The target was a DUF4926 domain-containing protein from Cyanophyceae.

Target sequence: MSKFQLFDGVKLTENIPLTDGGIAPIGTVGAIVEILKNGEAYLVEFFGDWVKYNDQENFVSATQTEKGAFMETIGVEIVYPHQLILIVPAKEMMKVKA

Starting binder, the first reference: SNEEILEVVDEYIDELEDLIEFFEEKGNDEIVKMLEKLKKRIERKKKKIEKSDDPDENRAILRDITADIGQVFFNIARKLEASQ

Computed backbone of the complex, before any changes:
Amino acid sequence: MSKFQLFDGVKLTENIPLTDGGIAPIGTVGAIVEILKNGEAYLVEFFGDWVKYNDQENFVSATQTEKGAFMETIGVEIVYPHQLILIVPAKEMMKVKA
Amino acid sequence: SNEEILEVVDEYIDELEDLIEFFEEKGNDEIVKMLEKLKKRIERKKKKIEKSDDPDENRAILRDITADIGQVFFNIARKLEASQ
């Protein structure tokens, strides 16, 4: 069994380079979106700040309680299990399944 | 393999329907709207998989679907924490 499951919420334990040339710093949060090589690696979608579209179709800052707010995706990267810790088990979203 | 991908997508849709019913019962309209939008987005991408015979394209579409789910689930979890 892999250490992390699909859709688990996770946090970086170290800085990770992003494909676009930036850095996802330690503490950046994300979600498992693919399990690779039977859990030897993971594809993780990393999140930045809460944003929303305003009436002019521009991204603006938001708080997490505002209607329509979502977390911006800053990258999708392959990482290893030691670079992640679990913060939101996917099970909590799926506990209503019969 | 294309049939396997579609089976996985159908399982995701079924799980979303169960979640929508749960949050409808709780009266959480914002989360229901987030899940309904996610379900519609997945259904559109499922149609792309049904029309394509290219396994690399269909795997990429599945990856996009899982990223959509991951984002929405994480957002919901954070919003639920903040509701207190």
């Amino acid at each position: 069994m892999s250490k992390f499951q699909l859709f688990d919420g996770v946090k970086l334990t170290e800085n990770i380079p992003l494909t676009d040339g930036g850095i996802a710093p330690i503490g950046t949060v994300g979600a498992i979106v693919e399990i690779l090589k039977n859990g030897e690696a993971y594809l993780v979608e990393f999140f930045g700040d809460w944003v929303k579209y305003n009436d002019q179709e521009n991204f603006v800052s938001a708080t997490q309680t505002e209607k329509g707010a979502f977390m911006e995706t800053i990258g999708v990267e392959i990482v290893y299990p030691h670079q992640l810790i679990l913060i939101v088990p996917a099970k909590e979203m799926m506990k209503v399944k019969a | 393999s294309n049939e396997e991908i579609l089976e996985v997508v159908d399982e995701y849709i079924d799980e979303l329907e169960d979640l929508i019913e749960f949050f409808e019962e709780k009266g959480n309209d914002e989360i229901v709207k987030m899940l309904e939008k996610l379900k519609k987005r997945i259904e559109r991408k499922k149609k792309k998989i049904e029309k394509s015979d290219d396994p690399d394209e269909n795997r990429a579409i599945l990856r996009d679907i899982t990223a959509d789910i991951g984002q929405v689930f994480f957002n919901i979890a954070r919003k639920l924490e903040a509701s207190q």

Nothing here was measured in a laboratory: the structures were computed, and each mutation's effect was called from a prediction model's own rating of the modelled interface.

**F23L/R63K/F74D**

F23L/R63K/F74D against the target: strongly unfavorable, by prediction. The reference was therefore kept, as it was after every mutant predicted to be weaker. In the binder's first helix, F23 had only grazed target M93. In its third, R63 formed a salt bridge with target E34 and lay against L43, while F74 filled a greasy pocket of G9, V29, F47, M71 and I87. The mutant had no reliably modelled pose, so its new contacts could not be read. A charged D74 probably suited that pocket poorly, though the three mutations were not separated.

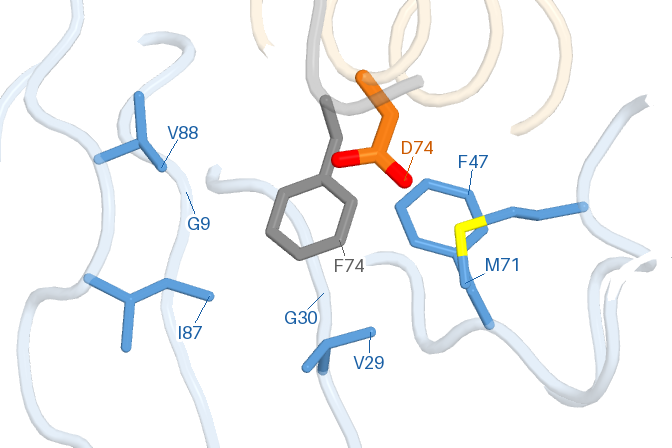
F74D, with the old side chain in gray, the new one in orange and target residues including G9, V29, F47, M71 and I87 in blue. The close-ups each come from a single predicted structure, whose polar contacts are dashed; the text goes by what most predictions agree on, which may be fewer bonds.

**L19A/A82M**

Modelled in complex with the target, the L19A/A82M mutant was seemingly a weaker binder. L19, in the first helix, had lightly touched target M93 and V96; A19 held no lasting contact. Near the end of the third helix, M82 still lay against target Q64, as A82 had. The neighboring F22 also lost its packing on V96. The smaller A19 probably left hydrophobic surface uncovered, but A82M was not tested apart from it.

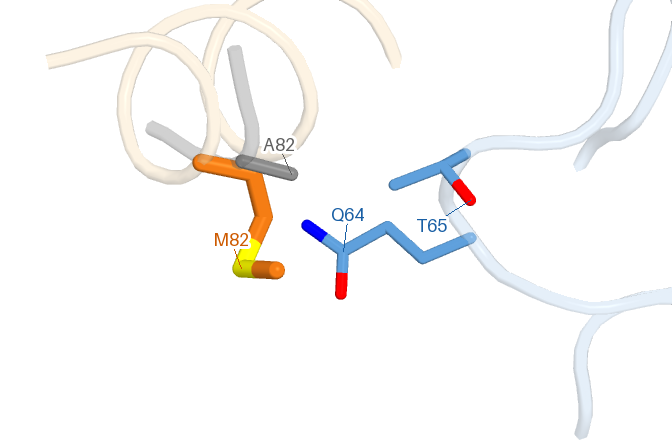
A82M, shown with target residues Q64 and T65.

**I69M/Q71N**

Following I69M/Q71N, predicted binding to the target was enhanced, and both mutations entered the reference. In the third helix, M69 kept I69's packing on target F7. N71 kept Q71's packing on F47, its side-chain H-bond to the M71 backbone and its H-bond to T73, and its own backbone gained an H-bond to E45. Elsewhere, E30 gained an H-bond to the G68 backbone, while T66 and K79 lost H-bonds to the backbones of V33 and Q64, and N75 left W50. The shorter amide at N71 may have fitted better, but the contact changes were mixed and the two mutations arrived together.

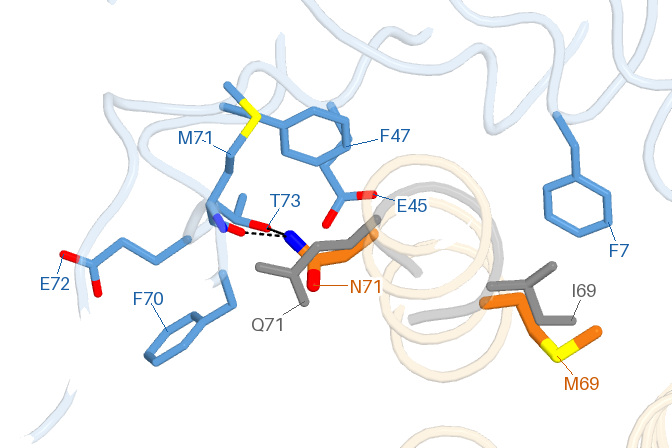
Q71N and I69M, shown with target residues including F7, E45, F47, M71 and T73.

**D18R/E30L/R78E**

Status of D18R/E30L/R78E: predicted affinity much diminished versus the reference. In the first helix, D18 had packed on target K97; R18 held no steady contact, plausibly because like charges repel. L30, in the second helix, lost the side-chain H-bond that E30 had made to the G68 backbone. E78, in the third, kept R78's packing on W50 and backbone H-bond to Q64. L19 also came away from M93. How much each mutation contributed was unresolved.

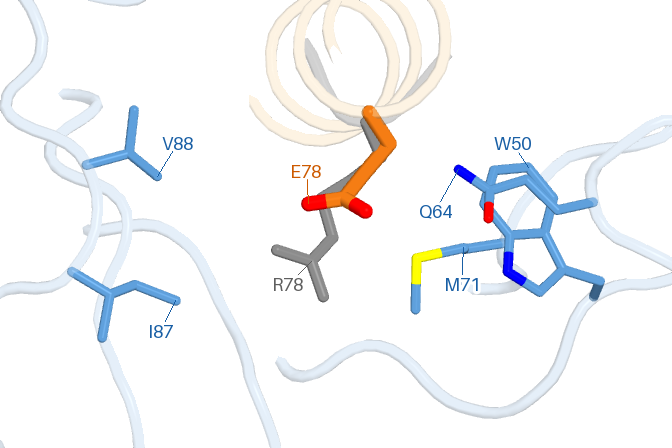
R78E, shown with target residues including W50, Q64 and M71.

**R63N/F74I/N75L**

R63N/F74I/N75L against the target: strongly unfavorable, by prediction. All three sites lay in the third helix. R63 had paired with target E34, F74 had filled the G9, V29, F47, M71 and I87 pocket, and N75 had packed on F70 and M71 while its side chain H-bonded to the M71 backbone. The mutant's placement was too uncertain to show what replaced these contacts. One likely cost was polarity: L75 could not make N75's side-chain H-bond.

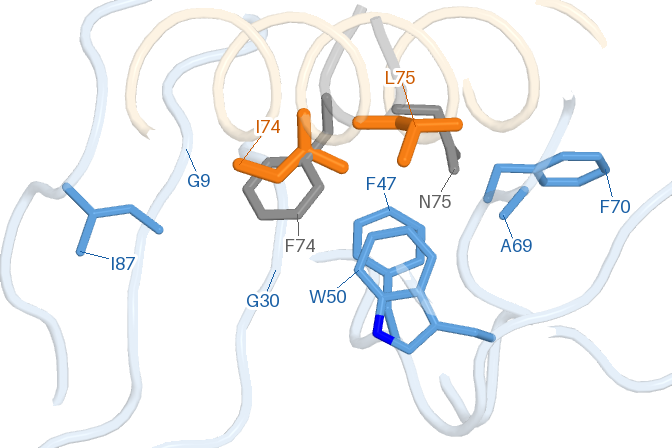
F74I and N75L, shown with target residues including G9, F47, W50, F70 and I87.

**K79Y/E81I/A82E**

Modelled in complex with the target, the K79Y/E81I/A82E mutant was seemingly a much weaker binder. At the end of the third helix, K79 had packed on target W50, with its side chain H-bonded to the A69 backbone. E81 had made slight contact with Q64 and V88, and A82 had rested on Q64. Without a trustworthy pose for the mutant, the contacts could not say which change did the harm.

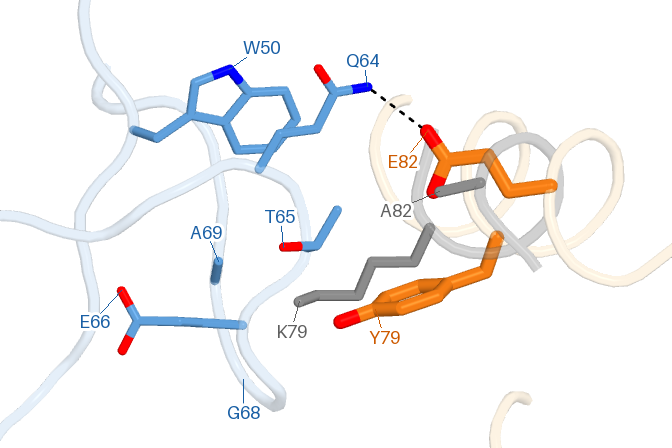
K79Y and A82E, shown with target residues including W50, Q64 and A69.

**L19V/F73M**

Following L19V/F73M, predicted binding to the target was reduced. V19, in the first helix, packed on target M94 where L19 had used M93. In the third helix, F73 had covered target F7, but M73 turned to M94 instead. The salt bridge between R63 and E34 also disappeared. Loss of the aromatic ring over F7 may have mattered, although L19V could have contributed.

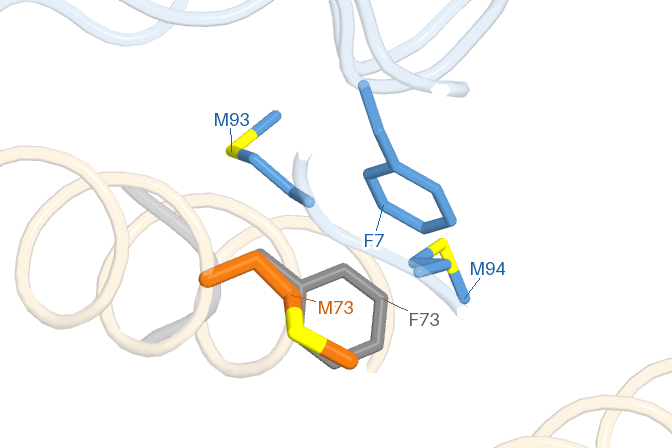
F73M, shown with target residues F7, M93 and M94.

**F22N/R63K/A67N**

Status of F22N/R63K/A67N: predicted affinity diminished versus the reference. F22, in the first helix, had packed on target V96; N22 had no steady contact, and L19 lost M93. In the third helix, K63 preserved the salt bridge with E34 and added a side-chain H-bond to the V33 backbone. N67 touched V33, E45 and V76 only lightly. Polar N22 was probably a poor partner for V96, while the contacts at K63 gave no obvious reason for the decline.

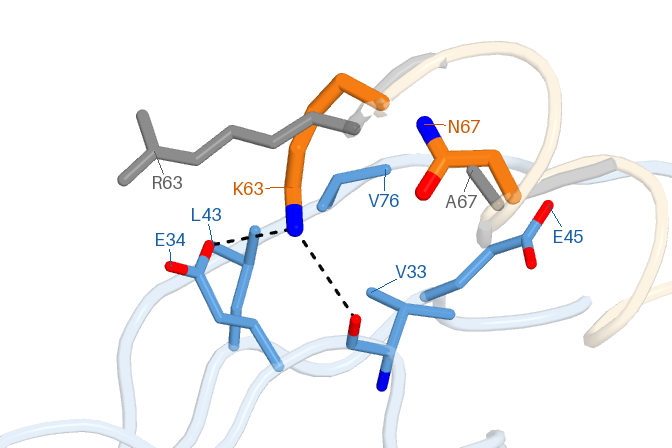
R63K and A67N, shown with target residues V33, E34, L43, E45 and V76.

**D18F/M69R**

D18F/M69R against the target: strongly unfavorable, by prediction. D18, in the first helix, had packed on target K97, and M69, in the third, on target F7. No dependable pose emerged for the mutant. A charged R69 was probably ill suited to hydrophobic F7, but D18F also removed a negative charge near K97, and the two effects could not be divided.

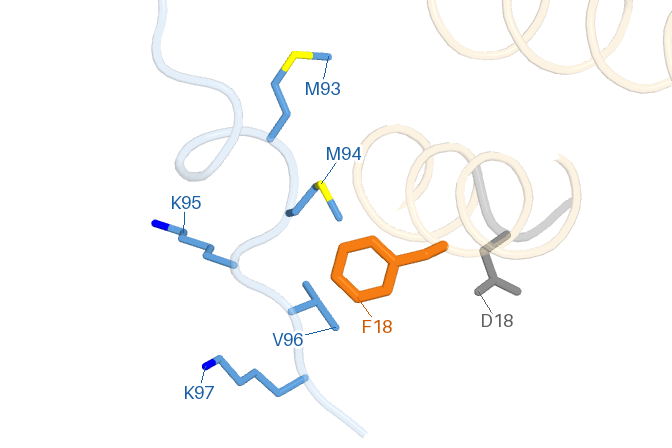
D18F, shown with target residues M93, M94, K95, V96 and K97.

**E30Q/A67V/V72A**

Modelled in complex with the target, the E30Q/A67V/V72A mutant was seemingly a weaker binder. Q30, in the second helix, lost E30's H-bond to the target's G68 backbone. In the third helix, V67 packed on V33 and E45, which A67 had only brushed, while position 72 had no steady contact before or after. L19 lost M93. The contacts thus pointed both ways and did not settle the cause.

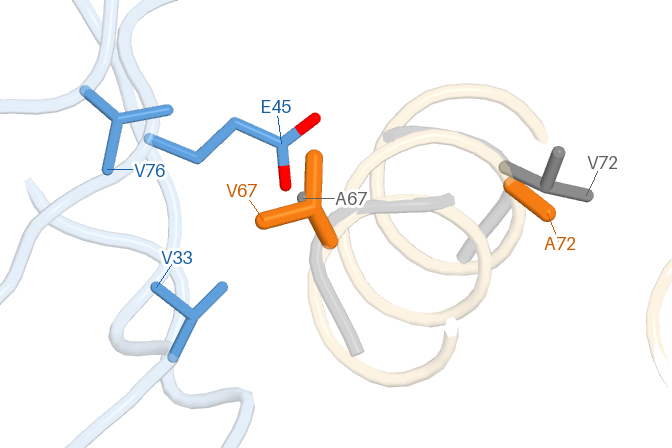
A67V and V72A, shown with target residues V33, E45 and V76.

**E15I/F22L/T66A**

Following E15I/F22L/T66A, predicted binding to the target was greatly reduced. In the first helix, I15 stayed on target M94 as E15 had, but L22 packed on K97 rather than on V96, F22's partner. In the third helix, A66 still packed on F7 and V33, like T66. So much contact survived that the size of the predicted loss remained unexplained.

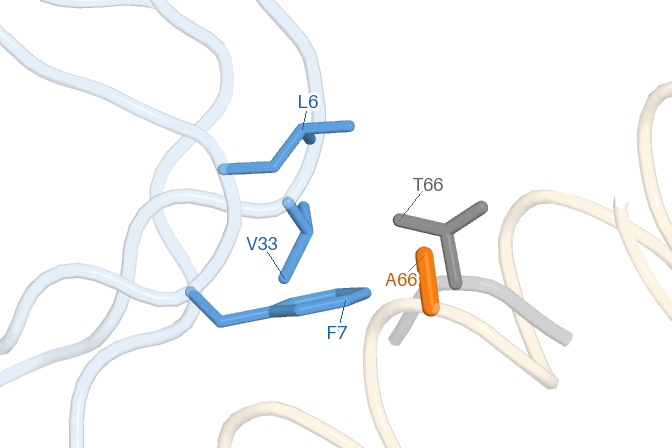
T66A, shown with target residues L6, F7 and V33.

**L19F/E30L/A67R**

Status of L19F/E30L/A67R: predicted affinity much diminished versus the reference. F19 packed on target M94 instead of M93, and L30 lost the H-bond to the G68 backbone. In the third helix, R67 gained a salt bridge with E45 and packing on V33, E45 and V76, where A67 had made only light contact. E15 also paired with K91, N75 reached W50 and A77 reached V88. Against this, N71 lost its H-bonds to E45 and T73, and I76 lost M93. The bulk of R67 may have disturbed nearby N71, but the mutations were not isolated.

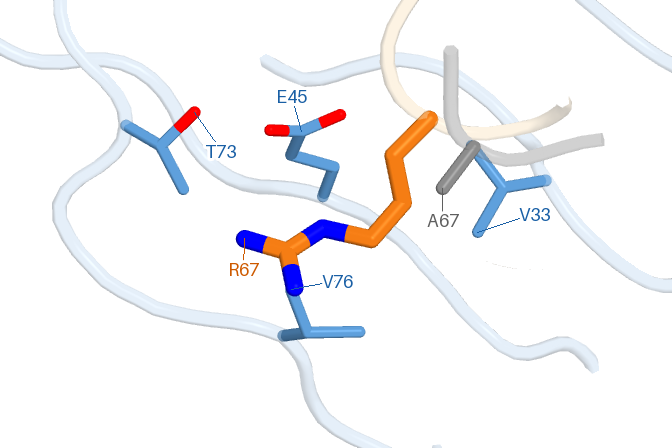
A67R, shown with target residues V33, E45, T73 and V76.

**N71A/F74I**

N71A/F74I against the target: strongly unfavorable, by prediction. N71 had packed on target F47 and H-bonded to E45, T73 and the M71 backbone; F74 had filled the neighboring hydrophobic pocket. The mutant's pose was too doubtful to interpret. A71 had no polar side chain with which to replace N71's H-bonds, a probable cost, while I74 lacked the aromatic ring. Their shares remained unknown.

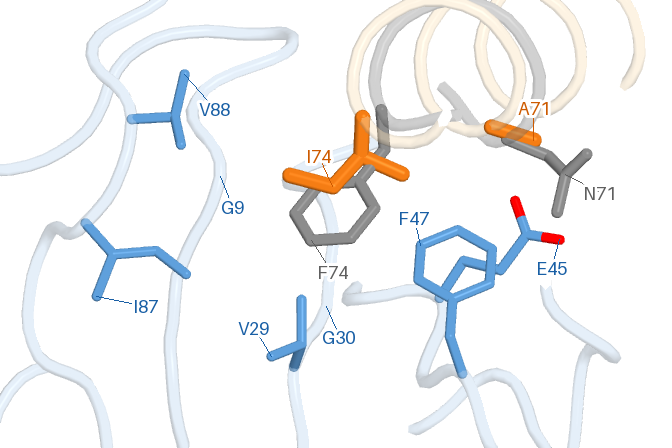
F74I and N71A, shown with target residues including G9, V29, E45, F47 and I87.

**A67P/A82V**

Modelled in complex with the target, the A67P/A82V mutant was seemingly a much weaker binder. Both sites were in the third helix. P67 brushed target V33 and E45 just as A67 had, and V82 kept Q64 while adding T65. These contacts did not account for the fall. Proline is generally unfavorable within a helix, so P67 may have strained the binder itself.

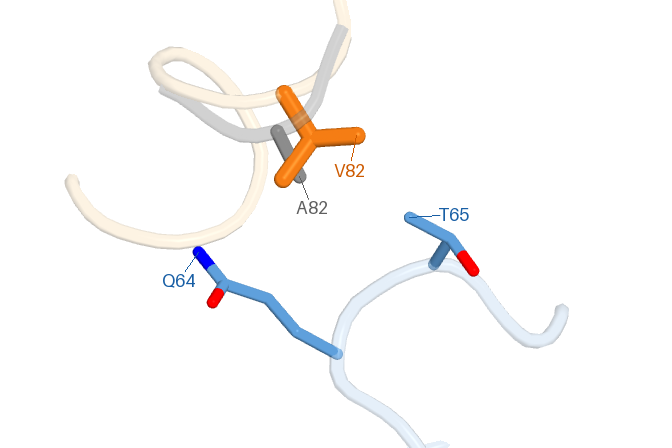
A82V, shown with target residues Q64 and T65.

**G70W/F73V/N75V**

Following G70W/F73V/N75V, predicted binding to the target was greatly reduced. In the third helix, G70 had lightly met target F7, A31, E45 and F47, F73 had packed on F7, and N75 had used F70, M71 and the M71 backbone. The mutant could not be placed with confidence. W70 was probably too large for a site where glycine already touched the target, though the other mutations may also have hurt.

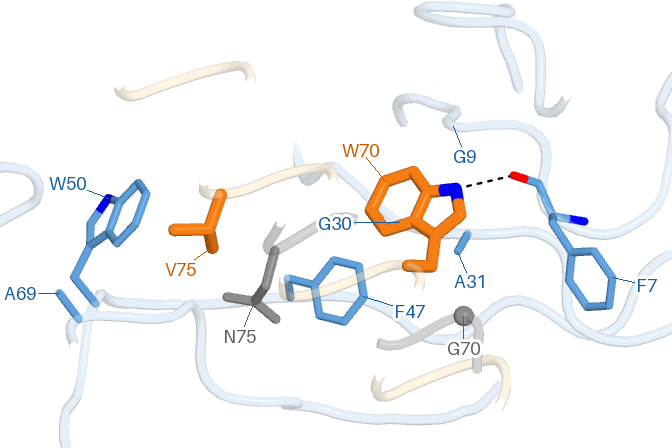
G70W and N75V, shown with target residues including F7, A31, F47, W50 and F70's neighbor A69.

**E15I/R78M/K79I**

Status of E15I/R78M/K79I: predicted affinity diminished versus the reference. I15 touched target M94 more lightly than E15 had. In the third helix, M78 stayed on W50 but lost R78's backbone H-bond to Q64, and I79 lost both K79's packing on W50 and its side-chain H-bond to the A69 backbone. Y12 gained packing on L6. Nonpolar I79 could not replace the lysine's H-bond, a likely part of the loss.

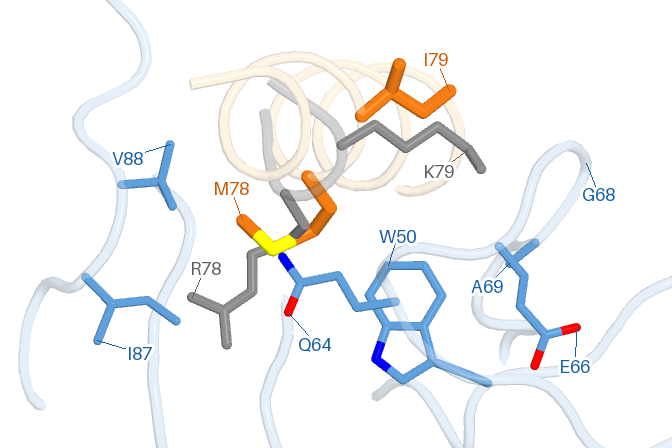
R78M and K79I, shown with target residues including W50, Q64, E66 and A69.

**E30M/E81Q**

E30M/E81Q against the target: unfavorable, by prediction. M30, in the second helix, had no steady contact, whereas E30 had H-bonded to the target's G68 backbone. Q81, late in the third, lightly touched V88 and E92 in place of Q64 and V88. M30's side chain could not form the missing H-bond, which may have contributed.

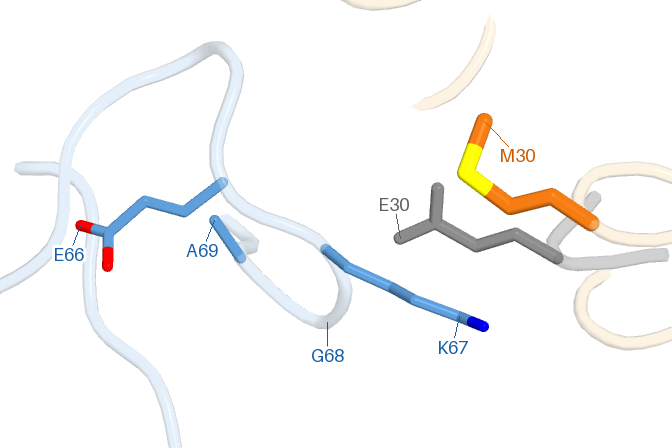
E30M, shown with target residues E66, K67, G68 and A69.

**E15L/A67V/N75S**

Modelled in complex with the target, the E15L/A67V/N75S mutant was seemingly a stronger binder, and all three mutations joined the reference. L15 stayed on target M94. V67 packed on V33 and E45, which A67 had only brushed. S75 kept the side-chain H-bond to the M71 backbone and packed on W50 and F70, giving up M71. Y12 gained L6, and K79 gained H-bonds to the Q64 and E66 backbones. E30 lost its H-bond to G68, so that contact was evidently not essential to a better prediction. Extra hydrophobic cover from V67 may have helped, but no single mutation could be credited.

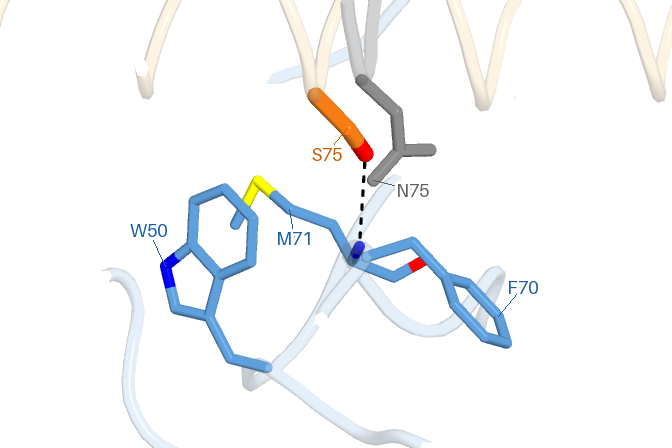
N75S, shown with target residues W50, F70 and M71.

**Y12W/K79I**

Following Y12W/K79I, predicted binding to the target was greatly reduced. In the first helix, W12 kept Y12's packing on target L6 and F7. In the third, K79 had packed on W50 and H-bonded to the backbones of Q64, E66 and A69; I79 only grazed W50 and Q64. E30 regained its H-bond to G68, while S75 lost F70. The loss of K79's polar contacts was the likelier cause, though Y12W was not tested alone.

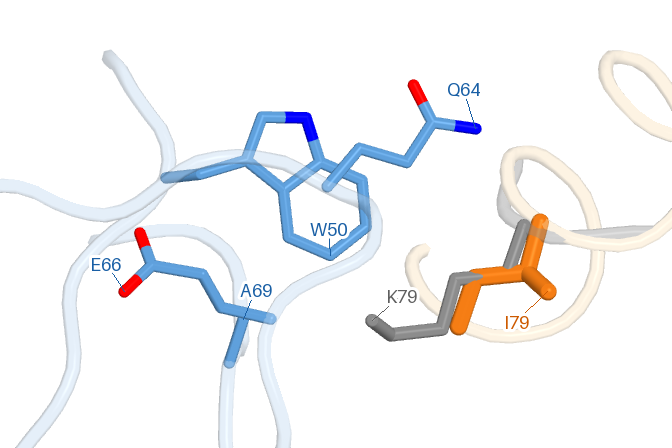
K79I, shown with target residues W50, Q64, E66 and A69.

**Final design and lessons**

The best design overall was the last reference, carrying E15L, A67V, I69M, Q71N and N75S. It was predicted to be far better than the start.

Final binder sequence: SNEEILEVVDEYIDLLEDLIEFFEEKGNDEIVKMLEKLKKRIERKKKKIEKSDDPDENRAILRDITVDMGNVFFSIARKLEASQ

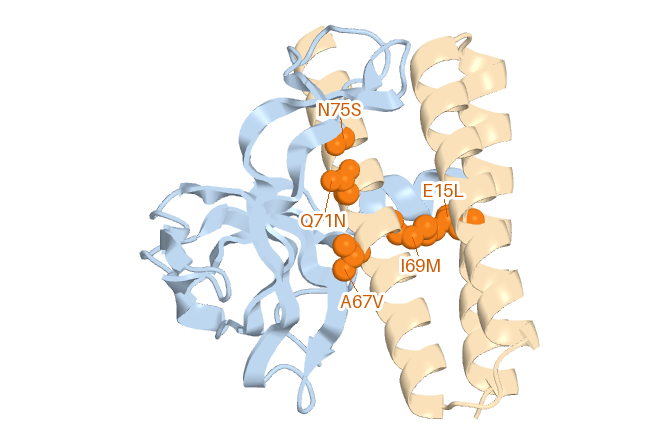
The whole modelled complex, with the target in pale blue, the binder in pale orange and the side chains that differ from the start as orange spheres.

The predictions favored a third helix that carries most of the interface. At its center, F74 should stay aromatic: D and I both appeared only in much weaker mutants. N71 beside it offers a compact polar side chain to F47, M71 and T73. Position 75 suits a small polar residue that can reach the M71 backbone; L and V fared poorly in combination. Hydrophobic M69 and aromatic F73 cover target F7, and V67 adds modest bulk against V33 and E45, although A67V also occurred in a weaker mutant. K79 is best kept for W50 and the nearby backbones, and a positive charge at R63 for E34.

On the first helix, Y12 meets L6 and F7, L15 meets M94, and L19 and F22 cover M93 and V96, while D18 suits positive K97. The predictions advise against charge in the F74 pocket or over F7, great bulk at G70, and proline at position 67. These lessons stay provisional, because every mutant combined mutations.